Minibinder variants against eukaryotic translation initiation factor 1

The target was eukaryotic translation initiation factor 1 (eIF1) from Bilateria, a small protein that helps the ribosome select the start codon. The site combined a lysine-rich helix, hydrophobic side chains around the end of a second helix, and two loops with backbone available for hydrogen bonding.

Target sequence: AGALANGAYPFADASKGDDLLPAGTEDYIHIRIQQRNGRKTLTTVQGIADDYDKKKLVKAFKKKFACNGTVIEHPEYGEVIQLQGDQRKNICQFLVEIGLAKDDQLKVHGF

Starting binder, 94 residues: GRRAELERELAELIVRLKLGIEAIDRRSPEVDREQADAYRRLIDFIAEAGRGDLEERIEKLEEVERAGRRDPRAFRTLFINVYLEALDRAMRRQ

Predicted complex (target, then binder):
Amino acid sequence: AGALANGAYPFADASKGDDLLPAGTEDYIHIRIQQRNGRKTLTTVQGIADDYDKKKLVKAFKKKFACNGTVIEHPEYGEVIQLQGDQRKNICQFLVEIGLAKDDQLKVHGF
Amino acid sequence: GRRAELERELAELIVRLKLGIEAIDRRSPEVDREQADAYRRLIDFIAEAGRGDLEERIEKLEEVERAGRRDPRAFRTLFINVYLEALDRAMRRQ
């Protein structure tokens, strides 16, 4: 027990790193839906950290959800993922499935 | 031969990574069990994706291991990027 408590594992501090942000941080991922003039719905994903490969993430979204998508640059929010259609449920499901986010890190907005 | 050596090296690395995840689970009750299970599944996917890329897979997983030891906060990002790259390659073969 003592030897195992000395951080001999590859991920000795991983749990503390994963938990360092719960106190009112800006690390929430915001998933929003947009409708314009009765046209097709768009889903945006804001707040995925810059060091994730968003281009490959969008490729995965497009293939898995059979939709169009791209990364756009927003003047205020930086890189934002934009997908065609209402993909809110699909995005949440995938991000949790691959471990990028937990349910409590996702903020799903109706508008 | 060379392939057999790489497969053994990969198998040993997989064991080390999974032991690391199990040790975190035992020590840190705040670690989400479903998130740990996701990482285990993704390790298996990376290890099995594209047999012709064994050296590259080993190298990338070793980087994940080093990142976890150096800065646990960066582990998630690096691991997910490695997974997304492996997934992208798998999708392009179809």
């Amino acid at each position: 027990a003592g030897a195992l408590a000395n951080g001999a594992y590859p991920f000795a501090d991983a749990s503390k790193g994963d938990d360092l942000l719960p106190a009112g941080t800006e690390d929430y991922i915001h998933i929003r839906i947009q409708q314009r003039n009765g046209r097709k719905t768009l889903t945006t994903v804001q707040g995925i950290a810059d060091d994730y490969d968003k281009k490959k993430l969008v490729k995965a979204f497009k293939k898995k959800f059979a939709c169009n998508g791209t990364v756009i640059e927003h003047p205020e929010y930086g890189e934002v993922i934009q997908l065609q259609g209402d993909q809110r449920k699909n995005i949440c499901q995938f991000l949790v499935e691959i471990g990028l986010a937990k349910d409590d890190q996702l903020k799903v907005h109706g508008f | 031969g060379r392939r057999a050596e790489l497969e053994r090296e990969l198998a040993e690395l997989i064991v080390r990574l999974k032991l690391g995840i199990e040790a975190i689970d035992r020590r840190s009750p705040e670690v989400d069990r479903e998130q740990a299970d996701a990482y285990r599944r993704l390790i298996d996917f990376i290890a099995e994706a594209g047999r012709g890329d064994l050296e590259e897979r080993i190298e990338k997983l070793e980087e994940v291991e080093r990142a976890g030891r150096r800065d646990p906060r960066a582990f998630r990002t690096l691991f997910i990027n490695v997974y997304l790259e492996a997934l992208d390659r798998a999708m392009r073969r179809q």

In the starting complex, binder helix 4 ran along target Asp51, Tyr52 and Asp53 and the helical stretch from Lys56 to Lys63. Binder helix 2 met target Glu97, Ile98, Gly99 and Lys102, while helices 1 and 3 reached target Tyr9 to Phe11. All structures and changes in binding were computed predictions, with nothing measured in the lab. Each trial mutated the reference, meaning the best binder up to that point, and was compared with it.

Trial 1 combined Arg16Ile in helix 1 with Arg73Tyr in helix 4. Arg16 had grazed target Pro10, and Arg73 had rested against target Leu20. The pair was predicted to be severely damaging. No reliable pose emerged, so the loss could not be traced to either arginine.

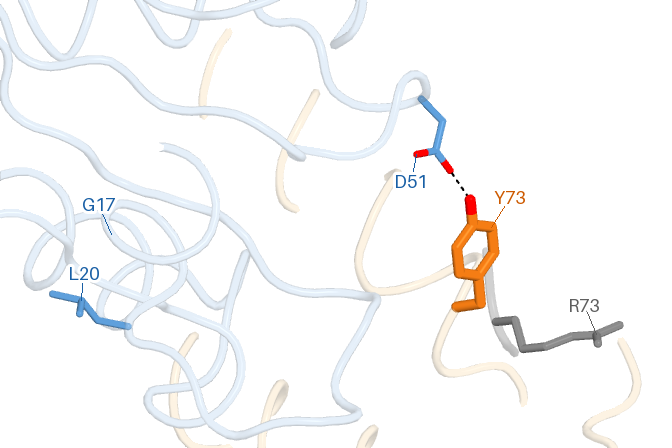
Arg73Tyr near target Gly17, Leu20 and Asp51, with the old side chain gray, the new one orange and target residues blue. Dashes in these pictures mark polar contacts in a single prediction; the text counts only contacts that most of the models share.

Trial 2 made Val64Arg in helix 3, where the valine had no consistent target contact. The variant was predicted to bind worse. The arginine also stayed clear of the target, but the binder adopted a different pose, perhaps because a long, charged side chain disturbed the packing of its helices.

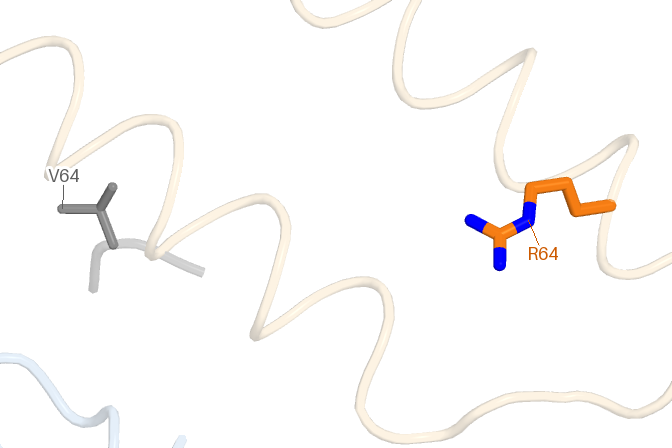
Val64Arg, with the old binder laid onto the new pose and no target residue close enough to draw.

Trial 3 made Asp25Ala in helix 1, at another position without a lasting target contact. This binder was predicted to bind much more tightly and became the reference, so subsequent variants carried Ala25. The alanine did not engage the target itself, but the pose shifted and binder Arg76 gained a hydrogen bond to target Tyr52. The benefit was probably indirect, since alanine suits a helix better than aspartate and removes a charge.

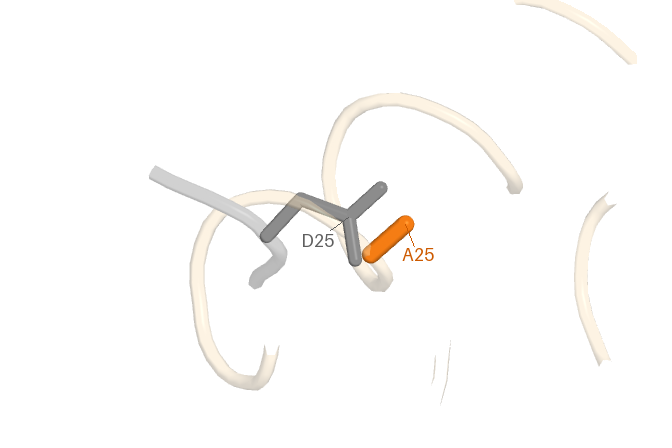
Asp25Ala, with no target residue near enough to show.

Trial 4 paired Ala38Leu in helix 2 with Arg73Lys. In the new reference, Ala38 lightly touched target Val96 through Gly99, and Arg73 formed a salt bridge with target Asp51. Binding was predicted to be much weaker. Leu38 pressed against target Glu97 and Ile98, Lys73 only brushed target Asp19, and binder Gln35 lost its hold on target Gly99 and Lys102. Crowding by the leucine, loss of the salt bridge, or both may have been responsible.

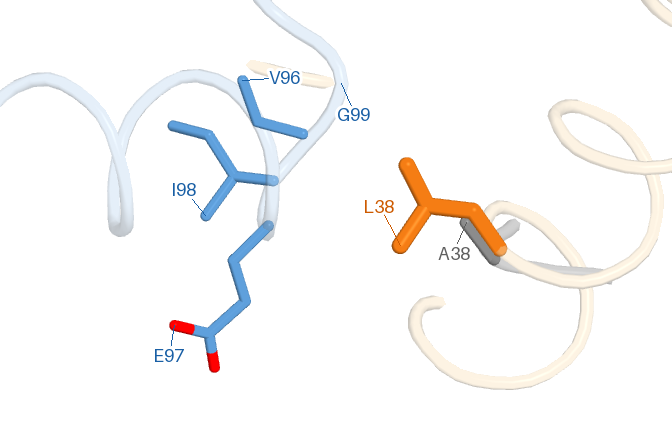
Ala38Leu beside target Val96, Glu97, Ile98 and Gly99, with the old binder laid onto the new pose.

Trial 5 introduced Asn81Lys and Glu85Asp in helix 4. Asn81 had hydrogen-bonded to the backbone of target Asp51 and Asp53 while lying against Tyr52 and Asp53, and Glu85 had packed against target Lys56 in a salt bridge. The variant was predicted to bind far worse. Asp85 kept the salt bridge, but Lys81 scarcely reached target Asp53. The missing backbone bonds were a likely cause, although the two mutations were not separated.

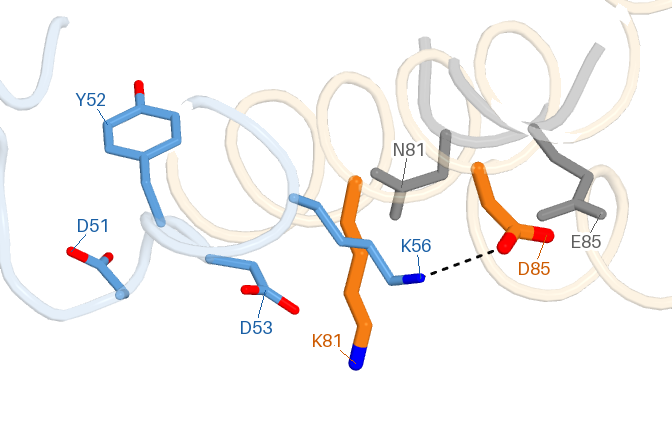
Asn81Lys and Glu85Asp with target Asp51, Tyr52, Asp53 and Lys56.

Trial 6 combined Ala23Val, at a helix 1 position now off the interface, with Asn81Glu, replacing the amide bonded to the target's Asp51–Asp53 loop. The combination was predicted to be highly damaging, and the binder could not be placed reliably. A carboxylate cannot donate hydrogen bonds as an amide does, and the two target aspartates may also have repelled it.

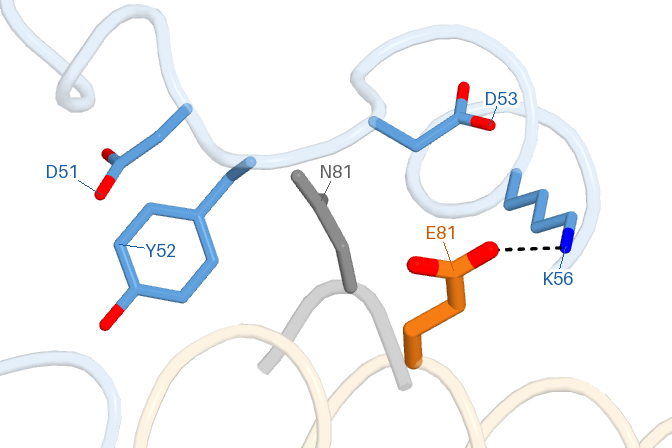
Asn81Glu with target Asp51, Tyr52, Asp53 and Lys56.

Trial 7 made Thr77Asn in helix 4, where the threonine sat against target Asp51 and Tyr52. Much weaker binding was predicted. Yet Asn77 kept both contacts and added hydrogen bonds to them, and further bonds appeared elsewhere, although binder Gln35 stopped packing against target Gly99. The contacts did not explain so large a loss.

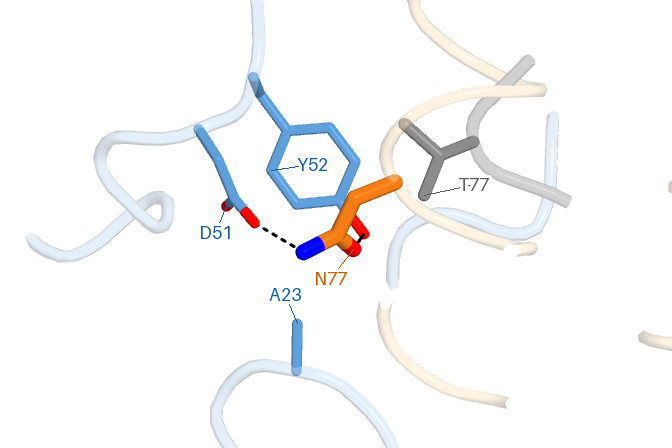
Thr77Asn with target Ala23, Asp51 and Tyr52.

Trial 8 joined Ala23Glu to Asp71Gly in the loop before helix 4. Neither original residue contacted the target consistently. The pair was predicted to be damaging. Glu23 found no partner and Gly71 grazed target Ala14. Binder Ala38 and Tyr39 now met target Pro10 and Phe11, while binder Gln35 left target Gly99 and Lys102. A more flexible loop may have contributed to this shift.

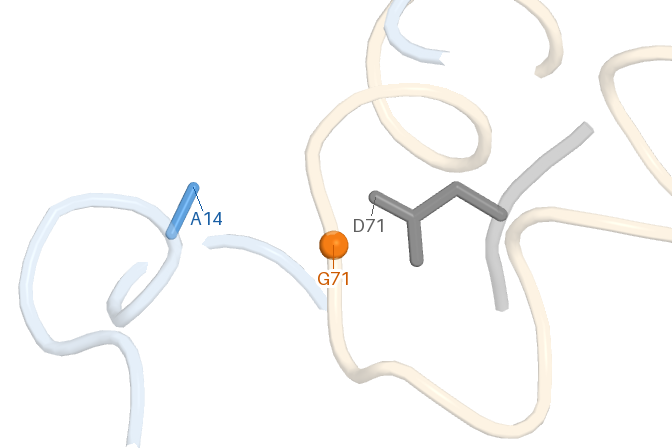
Asp71Gly near target Ala14, with the old binder laid onto the new pose.

Trial 9 made Ile24Gln in helix 1 and Gln35Glu in helix 2. Ile24 had no regular partner in the reference, whereas Gln35 hydrogen-bonded to the backbone of target Gly99 and lay against Gly99 and Lys102. This variant was predicted to bind much more weakly. Gln24 made no stable contact, Glu35 merely skimmed target Lys102, and binder Tyr39 and Arg76 lost their hydrogen bonds to target Gly99 and Tyr52. A nearby lysine apparently did not compensate for the missing amide, though losing the isoleucine could also have mattered.

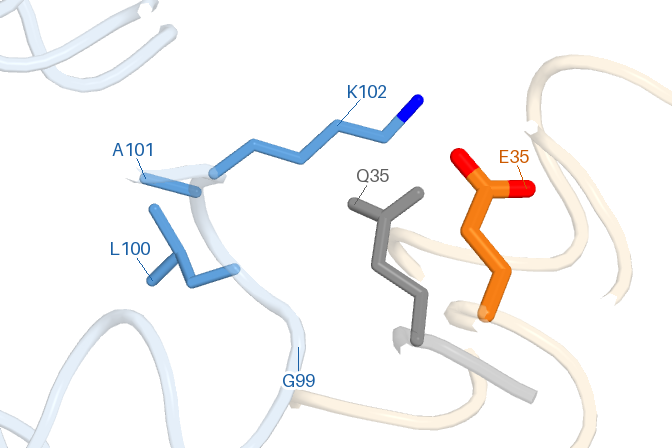
Gln35Glu with target Gly99, Leu100, Ala101 and Lys102.

Trial 10 made Arg41Leu in helix 2, where the arginine just reached target Glu97. The mutation was predicted to be strongly damaging and left no dependable pose. So light a contact hardly accounted for this, although attraction to the glutamate may have helped orient the helix.

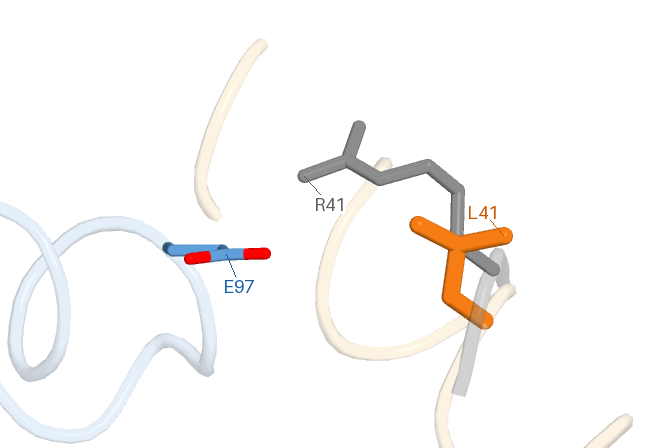
Arg41Leu near target Glu97, with the variant laid onto the earlier design's pose.

Trial 11 tested Asn81Tyr alone, replacing the side chain bonded to the backbone of target Asp51 and Asp53. Predicted binding was far worse, with no trustworthy placement of the binder. A bulky aromatic ring probably could not reproduce the close fit of the short amide.

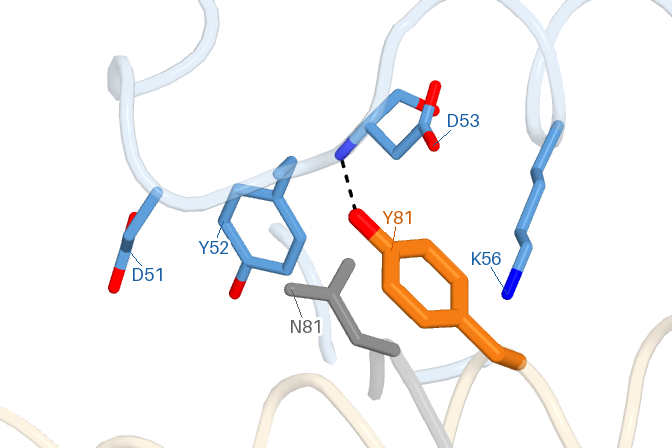
Asn81Tyr with target Asp51, Tyr52, Asp53 and Lys56.

Trial 12 made Glu85Lys, reversing the charge that paired with target Lys56. The binder was predicted to bind far more weakly. Lys85 still lay against that lysine, but the salt bridge was gone, as was the bond from binder Arg76 to target Tyr52. Repulsion had likely replaced attraction.

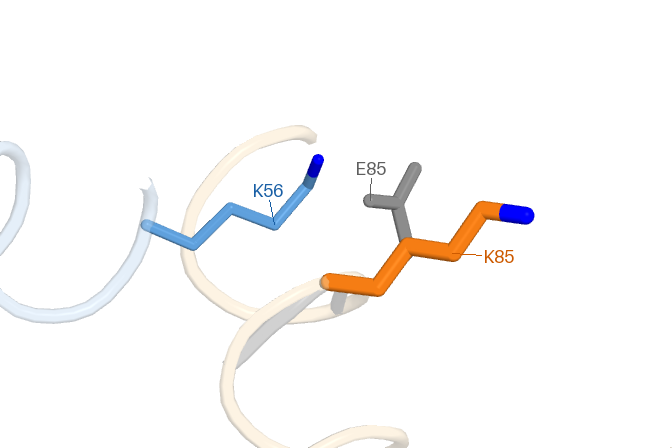
Glu85Lys beside target Lys56.

Trial 13 made Asp71Trp at the loop position that lacked a stable target contact. It was predicted to be very damaging, and the pose was too uncertain to interpret. Together with the glycine variant, this suggested that the aspartate might help shape the turn into helix 4.

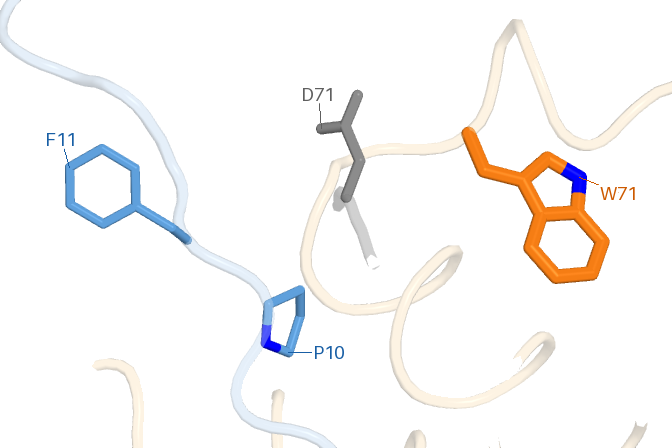
Asp71Trp near target Pro10 and Phe11, with the variant laid onto the earlier design's pose.

Trial 14 combined Arg27Lys in helix 1 with Thr77Trp. Arg27 had brushed target Phe11, and Thr77 had rested on target Asp51 and Tyr52. The prediction was for weaker binding. Lys27 held no contact and Trp77 kept both of the threonine's partners, but the pose shifted and binder Arg76 lost its bond to target Tyr52. As with asparagine, the replacement may have fitted less well than a compact, branched threonine, though its effect was not isolated here.

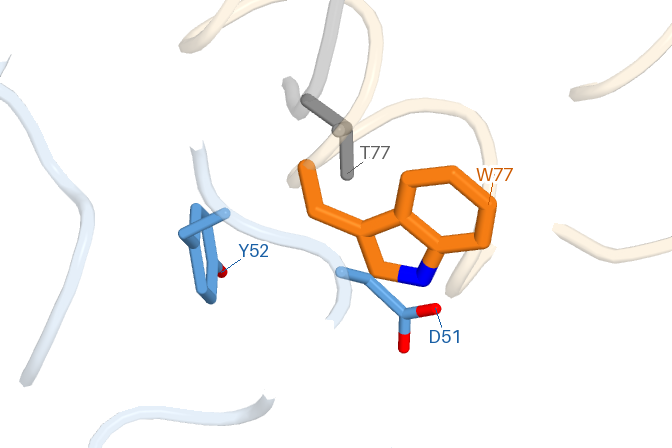
Thr77Trp with target Asp51 and Tyr52.

Trial 15 paired Val31Ala, in the loop after helix 1, with Asn81Arg. Val31 had no persistent contact, while Asn81 held the target's Asp51–Asp53 backbone. The variant was predicted to bind much worse. Ala31 grazed target Lys102, and Arg81 formed a salt bridge with target Asp53 and leaned on Lys56. The new charge pair seemed a poor substitute for the backbone bonds.

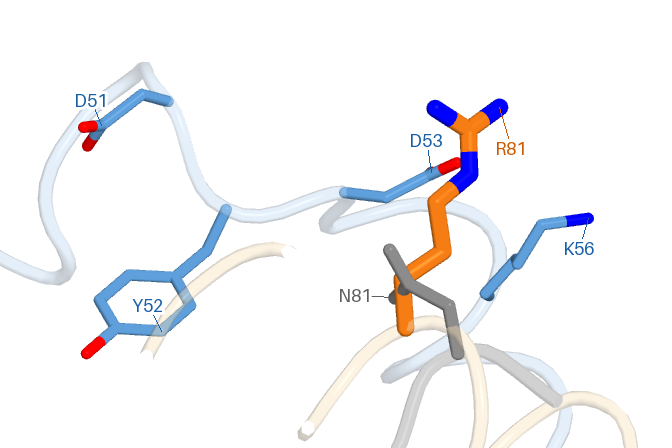
Asn81Arg with target Asp51, Tyr52, Asp53 and Lys56.

Trial 16 made Asp32Thr in the loop after helix 1 and Glu59Ala in helix 3. Neither acidic residue touched the target steadily in the reference. The pair was predicted to be advantageous, and both mutations joined Asp25Ala in a new reference. Thr32 settled against target Lys102, Ala59 remained off the interface, and a shift brought binder Ile80 onto target Ile98. The added packing may have helped, but neither mutation could be credited alone.

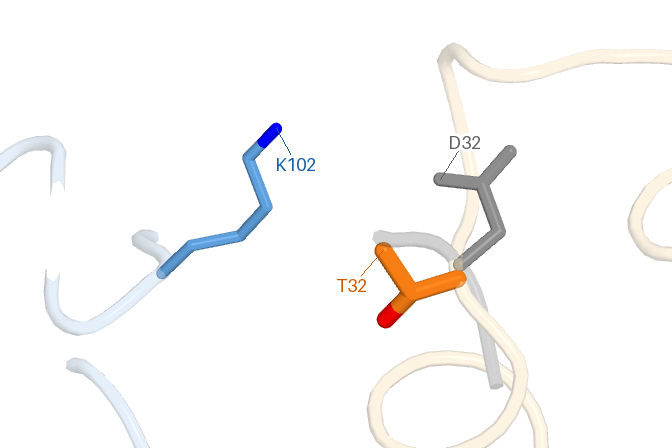
Asp32Thr beside target Lys102.

Trial 17 introduced Asn81Ile and Glu85Asp, at residues that still bonded to the target's Asp51–Asp53 backbone and Lys56, respectively. Together they were predicted to be severely damaging, and no credible pose resulted. The isoleucine side chain cannot form hydrogen bonds, which probably mattered, although the shorter acid may have contributed.

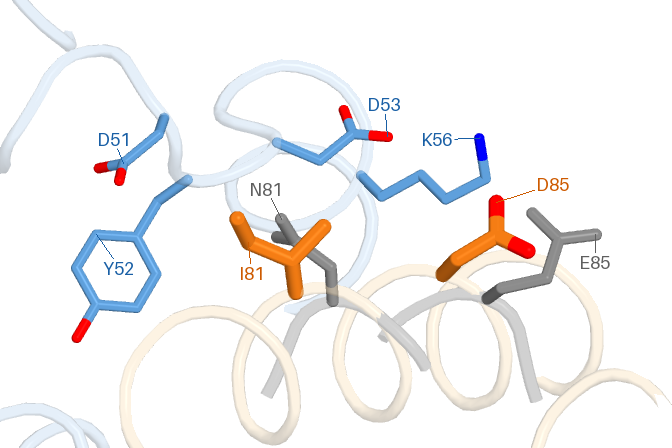
Asn81Ile and Glu85Asp with target Asp51, Tyr52, Asp53 and Lys56, the variant laid onto the earlier design's pose.

The best design overall came from trial 16 and carried Asp25Ala, Asp32Thr and Glu59Ala. It was predicted to bind far better than the start, with a confidently modelled interface.

Final binder: GRRAELERELAELIVRLKLGIEAIARRSPEVTREQADAYRRLIDFIAEAGRGDLEERIAKLEEVERAGRRDPRAFRTLFINVYLEALDRAMRRQ

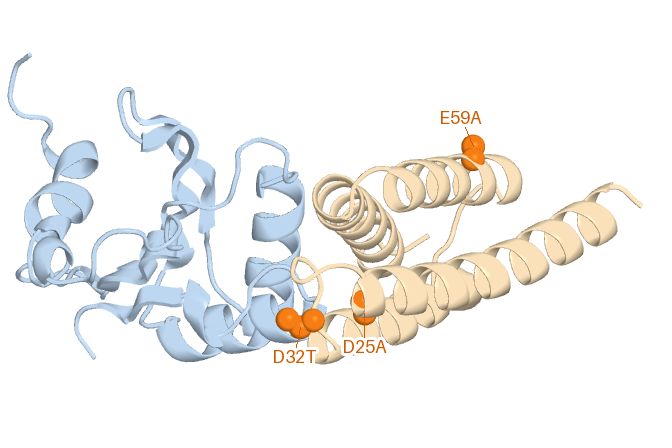
The whole final complex, with the target pale blue, the binder pale orange and side chains that differ from the start as orange spheres.

The predictions favored neutral hydrogen-bonding side chains against the target's loop backbones: binder Asn81 at Asp51 and Asp53, and binder Gln35 and Tyr39 at Gly99. Every variant lacking Asn81 was predicted to bind far worse, though only tyrosine was tested alone. Beside target Tyr52, the favored design had a small Thr77 and a hydrogen bond from Arg76. It met target Lys56 and Lys59 with acidic Glu85 and Asp88, kept Arg41 in helix 2, and set Thr32 against target Lys102. Binder Leu42, Ile80, Tyr83, Leu84 and Met91 supplied hydrophobic packing around target Tyr52, Leu57, Ala60, Ile98 and Leu100, but were never varied.

The predictions disfavored a positive charge at binder position 85, leucine at 41, and variants with added bulk at 38 or 77, an acid at 35, or a replacement for Asp71 or Arg73. Extra hydrogen bonds or salt bridges did not by themselves signal improvement. The favored variants left the central contact residues intact and replaced acidic residues outside them, at 25, 32 and 59, with small neutral ones.